The target is a bacterial enamine/imine deaminase.

Target sequence: MTSNEPPFNWGVPWEDAYGFDQAQQVGDTVYISGQLPHDDKGLVGEGDLGKQLESTFEHLDGVLEHFGATRRQVVQTTVILVDLRENFDAAAAAHRAYFAGRRPTSTTFGVVDLAIPGQLVEISAVVRLDLPR

Starting minibinder sequence: GEVPEFTVNAKGEVTAEVDSLEEALEVLRHAANQLTYKNRKKAFKVMRLIRRAIAEGLPLGSPAVPGLHVDGNRATFRMSDVD

This is the structural model for those sequences.
């Protein structure tokens, strides 16, 4: 009853504005909201997918670190890209490198826009803490 | 285990009595949601360094963990000391 891990948040204003948490643990499962290429003021890496991917995976690493999880415990990702045809190969290469130790399931699709003007990528994930680290 | 009791002051400094790096790690992990965005990012760097120090068998007061200050069993996390 009182054993659930408190939700994780970055402490950025859009969490309250849109009424969501960055991650929630339910039992052995951690549900991770789409991580963005941002700092405390907005988008980082505008015009630079490589920097946006780096920032997005850095945020994912922070969430994993909070829960004491590793990349090997990620079971599912969703990768959302603006300009899918142009950006797919770079995103796929970064995803492959990040998950070199154990492959998650994954869905990738393209969209017209993401929430922050200039945002090219967003990645959500599901973690199982009962998997080997 | 239970997480040691900790306090977070107005500067965002986290203080607890701990017996090990493992306990210090749990304190920081549970305190992180009381920190600013920039200090949460710094806290994750400190968590990673603590986990490395644990894996290397280093003692609680090891200088290998910037931002963690230990006096006896009192651990203080100061994110201002983390780059």
């Amino acid at each position: 009853m009182t054993s659930n891990e408190p939700p994780f948040n970055w402490g950025v204003p859009w969490e309250d504005a849109y009424g969501f948490d960055q991650a929630q643990q339910v039992g052995d499962t951690v549900y991770i909201s789409g991580q963005l290429p941002h700092d405390d003021k907005g988008l980082v890496g505008e015009g630079d997918l490589g920097k946006q991917l780096e920032s997005t995976f850095e945020h994912l690493d922070g969430v994993l670190e909070h829960f004491g999880a590793t990349r090997r415990q990620v079971v599912q990702t969703t990768v959302i890209l603006v300009d899918l045809r142009e950006n797919f190969d770079a995103a796929a290469a970064a995803h492959r490198a990040y998950f070199a130790g154990r492959r998650p399931t994954s869905t990738t699709f393209g969209v017209v826009d993401l929430a922050i003007p200039g945002q090219l990528v967003e990645i959500s994930a599901v973690v199982r803490l009962d998997l080997p680290r | 285990g239970e997480v040691p009791e900790f306090t977070v002051n107005a500067k965002g400094e986290v203080t607890a009595e701990v017996d090990s790096l493992e306990e210090a790690l749990e304190v920081l992990r549970h305190a992180a949601n009381q920190l600013t965005y920039k200090n949460r990012k710094k806290a994750f760097k400190v968590m990673r360094l603590i986990r490395r120090a644990i894996a290397e068998g280093l003692p609680l007061g090891s200088p290998a963990v910037p931002g963690l200050h230990v006096d006896g069993n009192r651990a203080t996390f100061r994110m201002s000391d983390v780059d």

All structures and outcomes here are computed predictions, not experimental measurements.

## Variant 1

Binder Y37 rests against target W10, V12, H38, D39 and D40, and hydrogen-bonds to H59 and the H38 backbone. What does Y to K at position 37 do?

Result: It is expected to reduce affinity sharply, and no reliable complex is predicted. Lysine probably cannot replace the ring's broad packing and the hydroxyl's bonds.

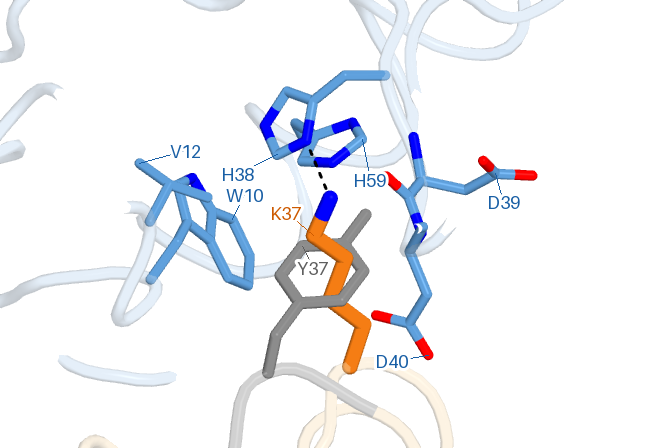
Y to K at position 37, with the old side chain gray, the new one orange, and target residues, including W10, H38 and H59, blue. Throughout, dashed lines are the polar contacts of just the one model drawn; the text counts only contacts that most of the models share.

## Variant 2

Binder K41 lies against target W10 and forms a salt bridge with E58. How does K to N at position 41 fare?

Result: A large predicted loss, with the binder's placement uncertain. Short, neutral asparagine likely sacrifices both reach and charge pairing.

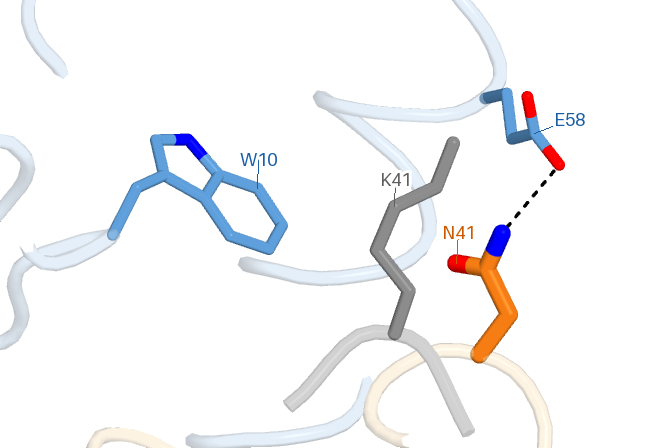
K to N at position 41, beside target W10 and E58.

## Variant 3

A32, in the binder's first helix, only grazes target H66. What follows from A to I at position 32?

Result: The variant is superior by the score, and the mutation is kept. Isoleucine meets target F8 and H66, probably filling space beside their rings that alanine leaves empty.

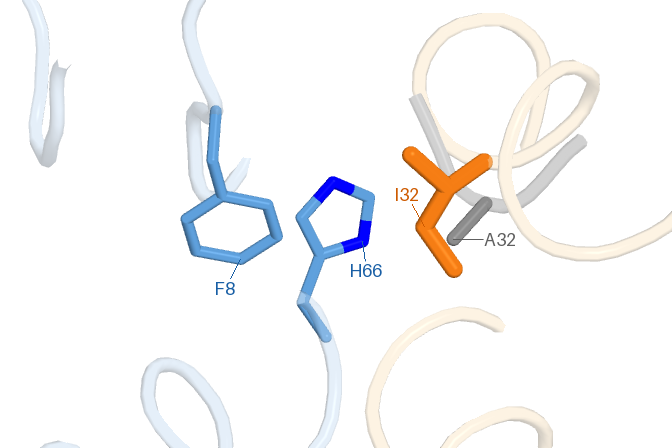
A to I at position 32, beside target F8 and H66.

## Variant 4

Binder Y37 still contacts target W10 and the H38 to D40 loop, with hydrogen bonds to H38 and H59. How does Y to H at position 37 compare?

Result: It is far inferior by the score and yields no dependable complex. Although aromatic, histidine may be too short to span tyrosine's contacts.

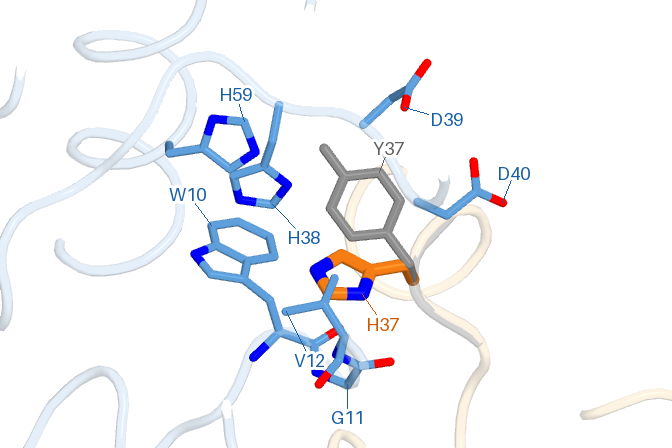
Y to H at position 37, overlaid on the earlier design's pose, near target W10, H38 and H59.

## Variant 5

D19 sits in a binder loop and makes no lasting target contact. What is the effect of D to E at position 19?

Result: The score is essentially unchanged, and D19 stays. Glutamate also makes no regular contact, so a longer side chain of the same charge probably matters little.

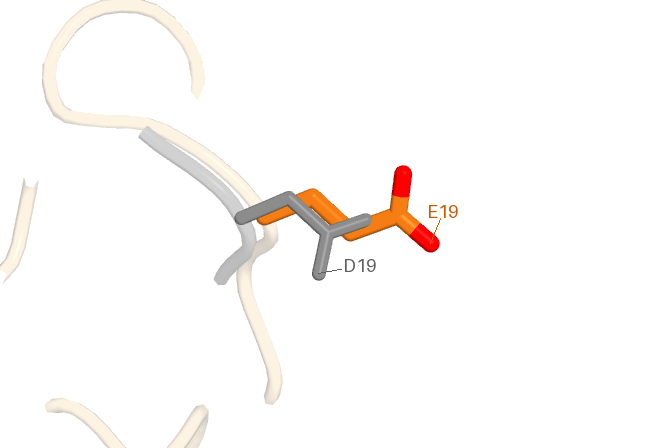
D to E at position 19, with no target residue near enough to show.

## Variant 6

The ring of binder Y37 supplies packing, while its hydroxyl bonds to target H59 and the H38 backbone. What happens with Y to M at position 37?

Result: The mutation is expected to hurt. Methionine still touches target W10, H38 and D40, and binder R40 gains a bond to the W10 backbone. Both of tyrosine's hydrogen bonds vanish, however, suggesting that nonpolar packing only partly replaces it.

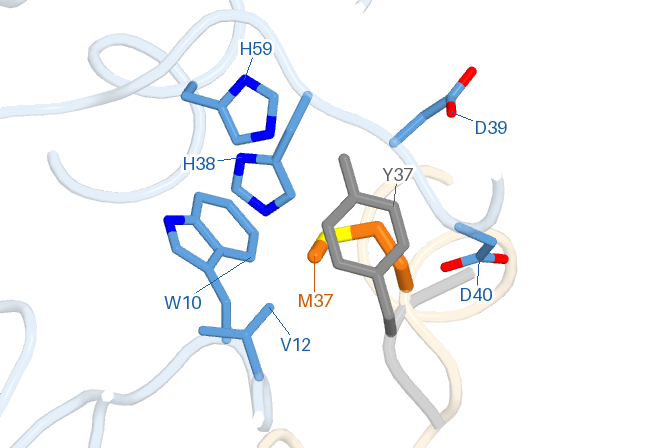
Y to M at position 37, near target W10, H38, D40 and H59.

## Variant 7

R29, in the binder's first helix, forms a salt bridge with target E5 and bonds to the H66 backbone. What does R to E at position 29 bring?

Result: A large predicted loss, without a trustworthy bound arrangement. Glutamate cannot donate that hydrogen bond and probably repels target E5.

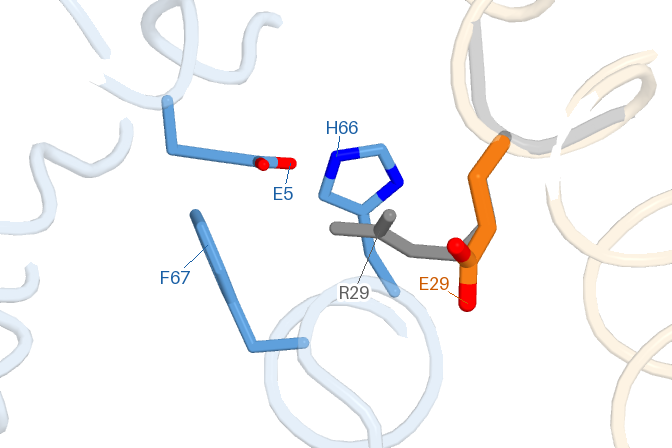
R to E at position 29, overlaid on the earlier design's pose, near target E5, H66 and F67.

## Variant 8

Binder R51 engages target E65 through both a salt bridge and a backbone hydrogen bond, and touches G68. How does R to H at position 51 perform?

Result: It is expected to reduce affinity greatly, and the binder cannot be placed reliably. Histidine, shorter and mostly uncharged, likely cannot maintain this double hold.

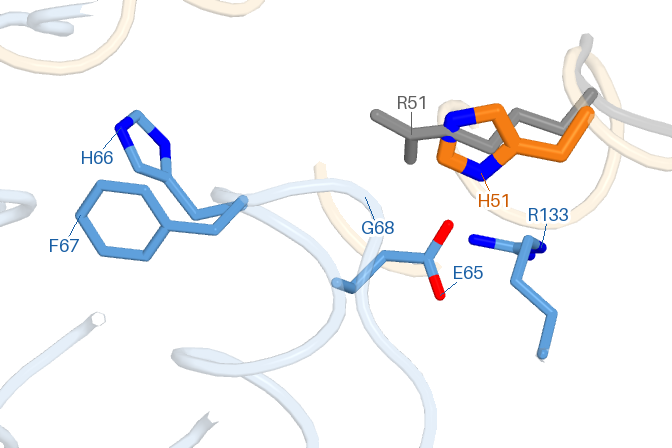
R to H at position 51, near target E65, H66 and G68.

## Variant 9

Binder R78 has no consistent partner on the target. What comes of R to P at position 78?

Result: The variant is about level by the score, so R78 remains. Proline has no partner either, and this loop apparently tolerates its rigidity.

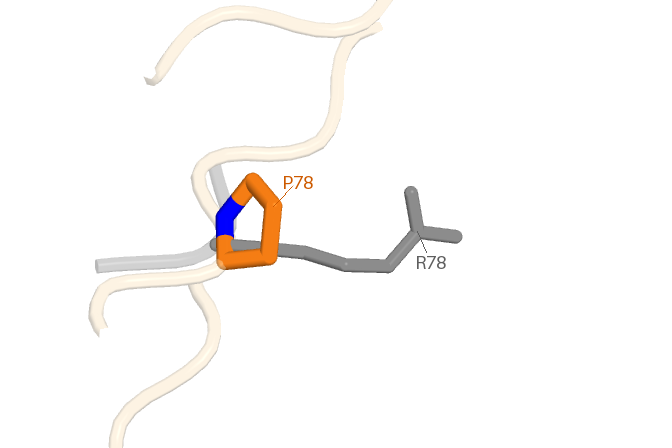
R to P at position 78, with no target residue close enough to draw.

## Variant 10

R40, in the binder's second helix, hydrogen-bonds to the backbone of target N9 and leans on W10. What does R to S at position 40 do?

Result: It is expected to hurt badly, and no convincing complex emerges. Serine is probably too small to reach either partner.

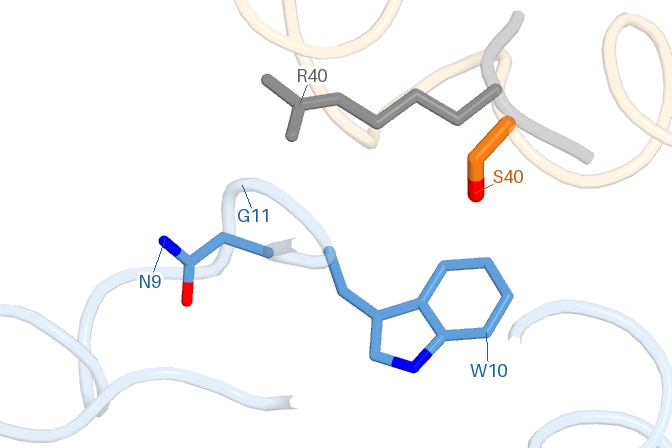
R to S at position 40, overlaid on the earlier design's pose, near target N9, W10 and G11.

## Variant 11

With binder R40 again holding target N9 and W10, how does R to F at position 40 fare?

Result: It is inferior by the score. Phenylalanine keeps contact with target W10 but loses the N9 bond, while binder I32 and F44 lose contact with target H66. The ring seems to cover only the packing part of arginine's role.

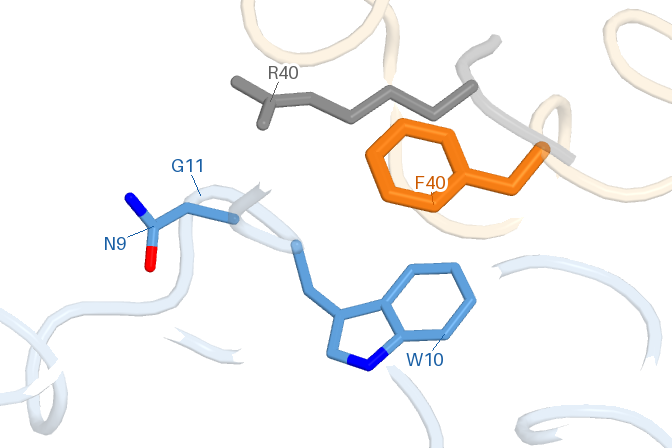
R to F at position 40, beside target N9, W10 and G11.

## Variant 12

N39 lies in the binder's second helix without persistently touching the target. What is the effect of N to Q at position 39?

Result: A predicted gain, so Q39 joins I32 in the best design so far. Glutamine makes no lasting contact either, though neighboring binder K38 now meets target D40. Direct contacts do not explain the gain; glutamine's greater preference for helices may contribute.

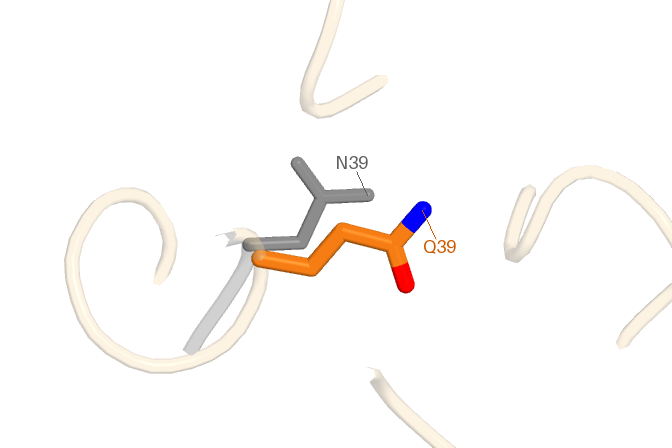
N to Q at position 39, with no target residue in drawing range.

## Variant 13

Binder R29 pairs with the charge of target E5 and bonds to the H66 backbone. How does R to Y at position 29 compare?

Result: It is expected to reduce affinity. Tyrosine hydrogen-bonds to target E5 and touches E5, P6 and H66. Binder M47 gains contact with target H66, while binder F44 parts from target F8 and H66. The new contacts apparently cannot offset the losses, including the salt bridge and backbone bond.

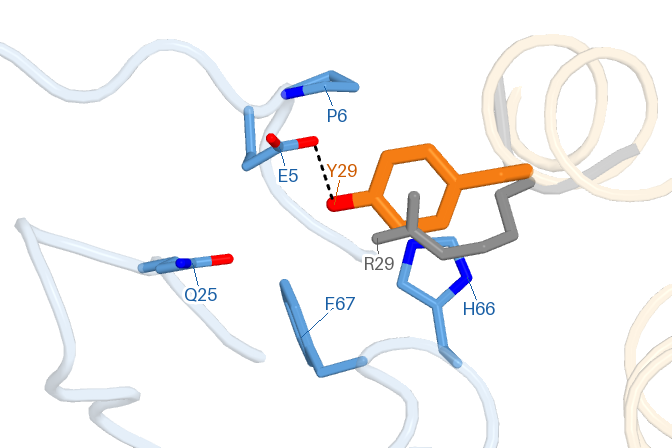
R to Y at position 29, near target E5, P6 and H66.

## Variant 14

Binder R40 lies along target N9 and W10, bonded to the N9 backbone. What follows from R to P at position 40?

Result: The predicted loss is large, and the bound position is uncertain. Proline cannot supply arginine's bond and may also distort the helix.

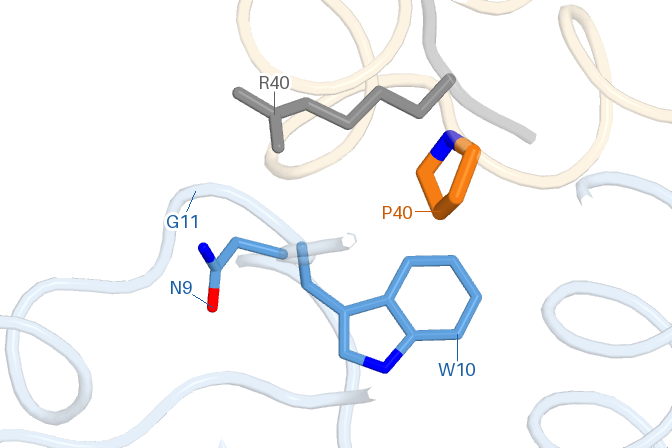
R to P at position 40, beside target N9, W10 and G11.

## Variant 15

Binder F44 touches target F8 and W10 in a loop, and G62, E65 and H66 in a helix. What happens with F to I at position 44?

Result: It is expected to enhance affinity greatly and is carried forward. Isoleucine keeps only the helix contacts. Binder I32 loses target H66, but binder M47 reaches it, and binder R51 bonds to its backbone and touches target G68. The smaller side chain may let the binder settle better against the target helix.

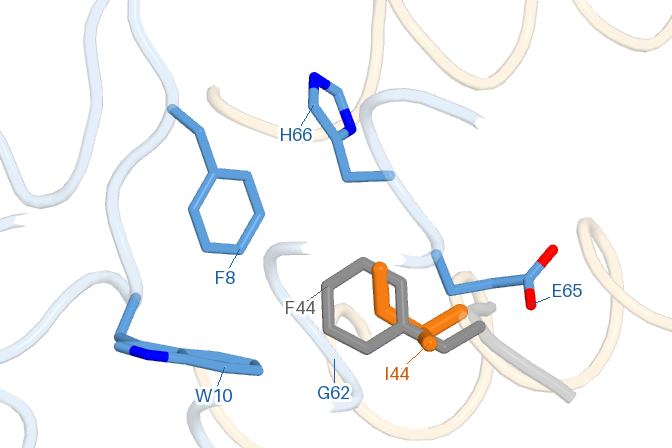
F to I at position 44, among target F8, W10, G62, E65 and H66.

## Variant 16

In the best design so far, binder R40 retains its backbone bond to target N9 and its packing against N9 and W10. What does R to Y at position 40 bring?

Result: The variant is far inferior by the score. Tyrosine touches target F8 and W10 and bonds to H66, while binder I32 and Y37 gain packing against target H66 and H59, respectively. However, binder positions 33 and 40 both lose their bonds to target N9, and binder R51 loses target H66 and G68. The lost backbone bonds probably outweigh the additions.

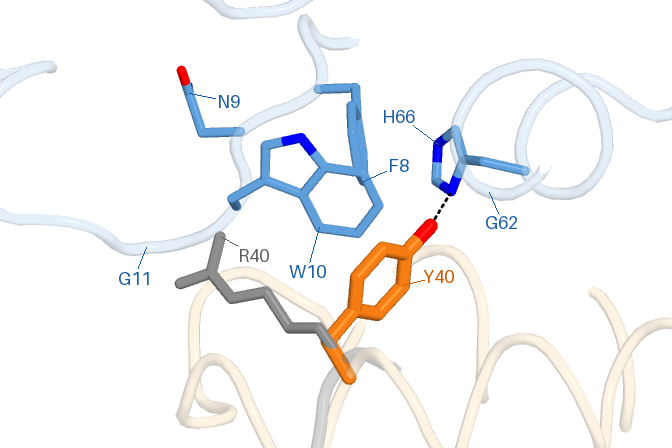
R to Y at position 40, near target F8, N9, W10 and H66.

## What the predictions favor

The best design overall is variant 15, far superior to the start by the score. It combines A to I at position 32, N to Q at position 39 and F to I at position 44.

Final sequence: GEVPEFTVNAKGEVTAEVDSLEEALEVLRHAINQLTYKQRKKAIKVMRLIRRAIAEGLPLGSPAVPGLHVDGNRATFRMSDVD

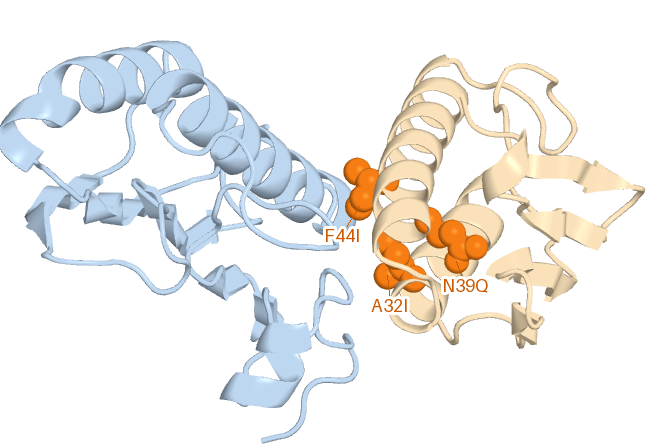
The final complex, with the target pale blue, the binder pale orange and side chains that differ from the start as orange spheres.

The predictions favor tyrosine at binder position 37, packed against target W10 and bonded to H38 and H59. They also favor long, positive binder side chains: R29 for target E5 and H66, R40 for target N9 and W10, K41 for target W10, and R51 for target E65. Binder N33 bonds to the backbone of target P7 and N9, though no variant tests it.

Isoleucine is preferred at binder position 32, against target F8, and at 44, against the target helix. Glutamine is favored at 39 despite lacking direct contact. The mutations to avoid are those that shorten the positive side chains, remove or reverse their charge, put proline in the contact helix, or trade hydrogen bonds to the target backbone for packing.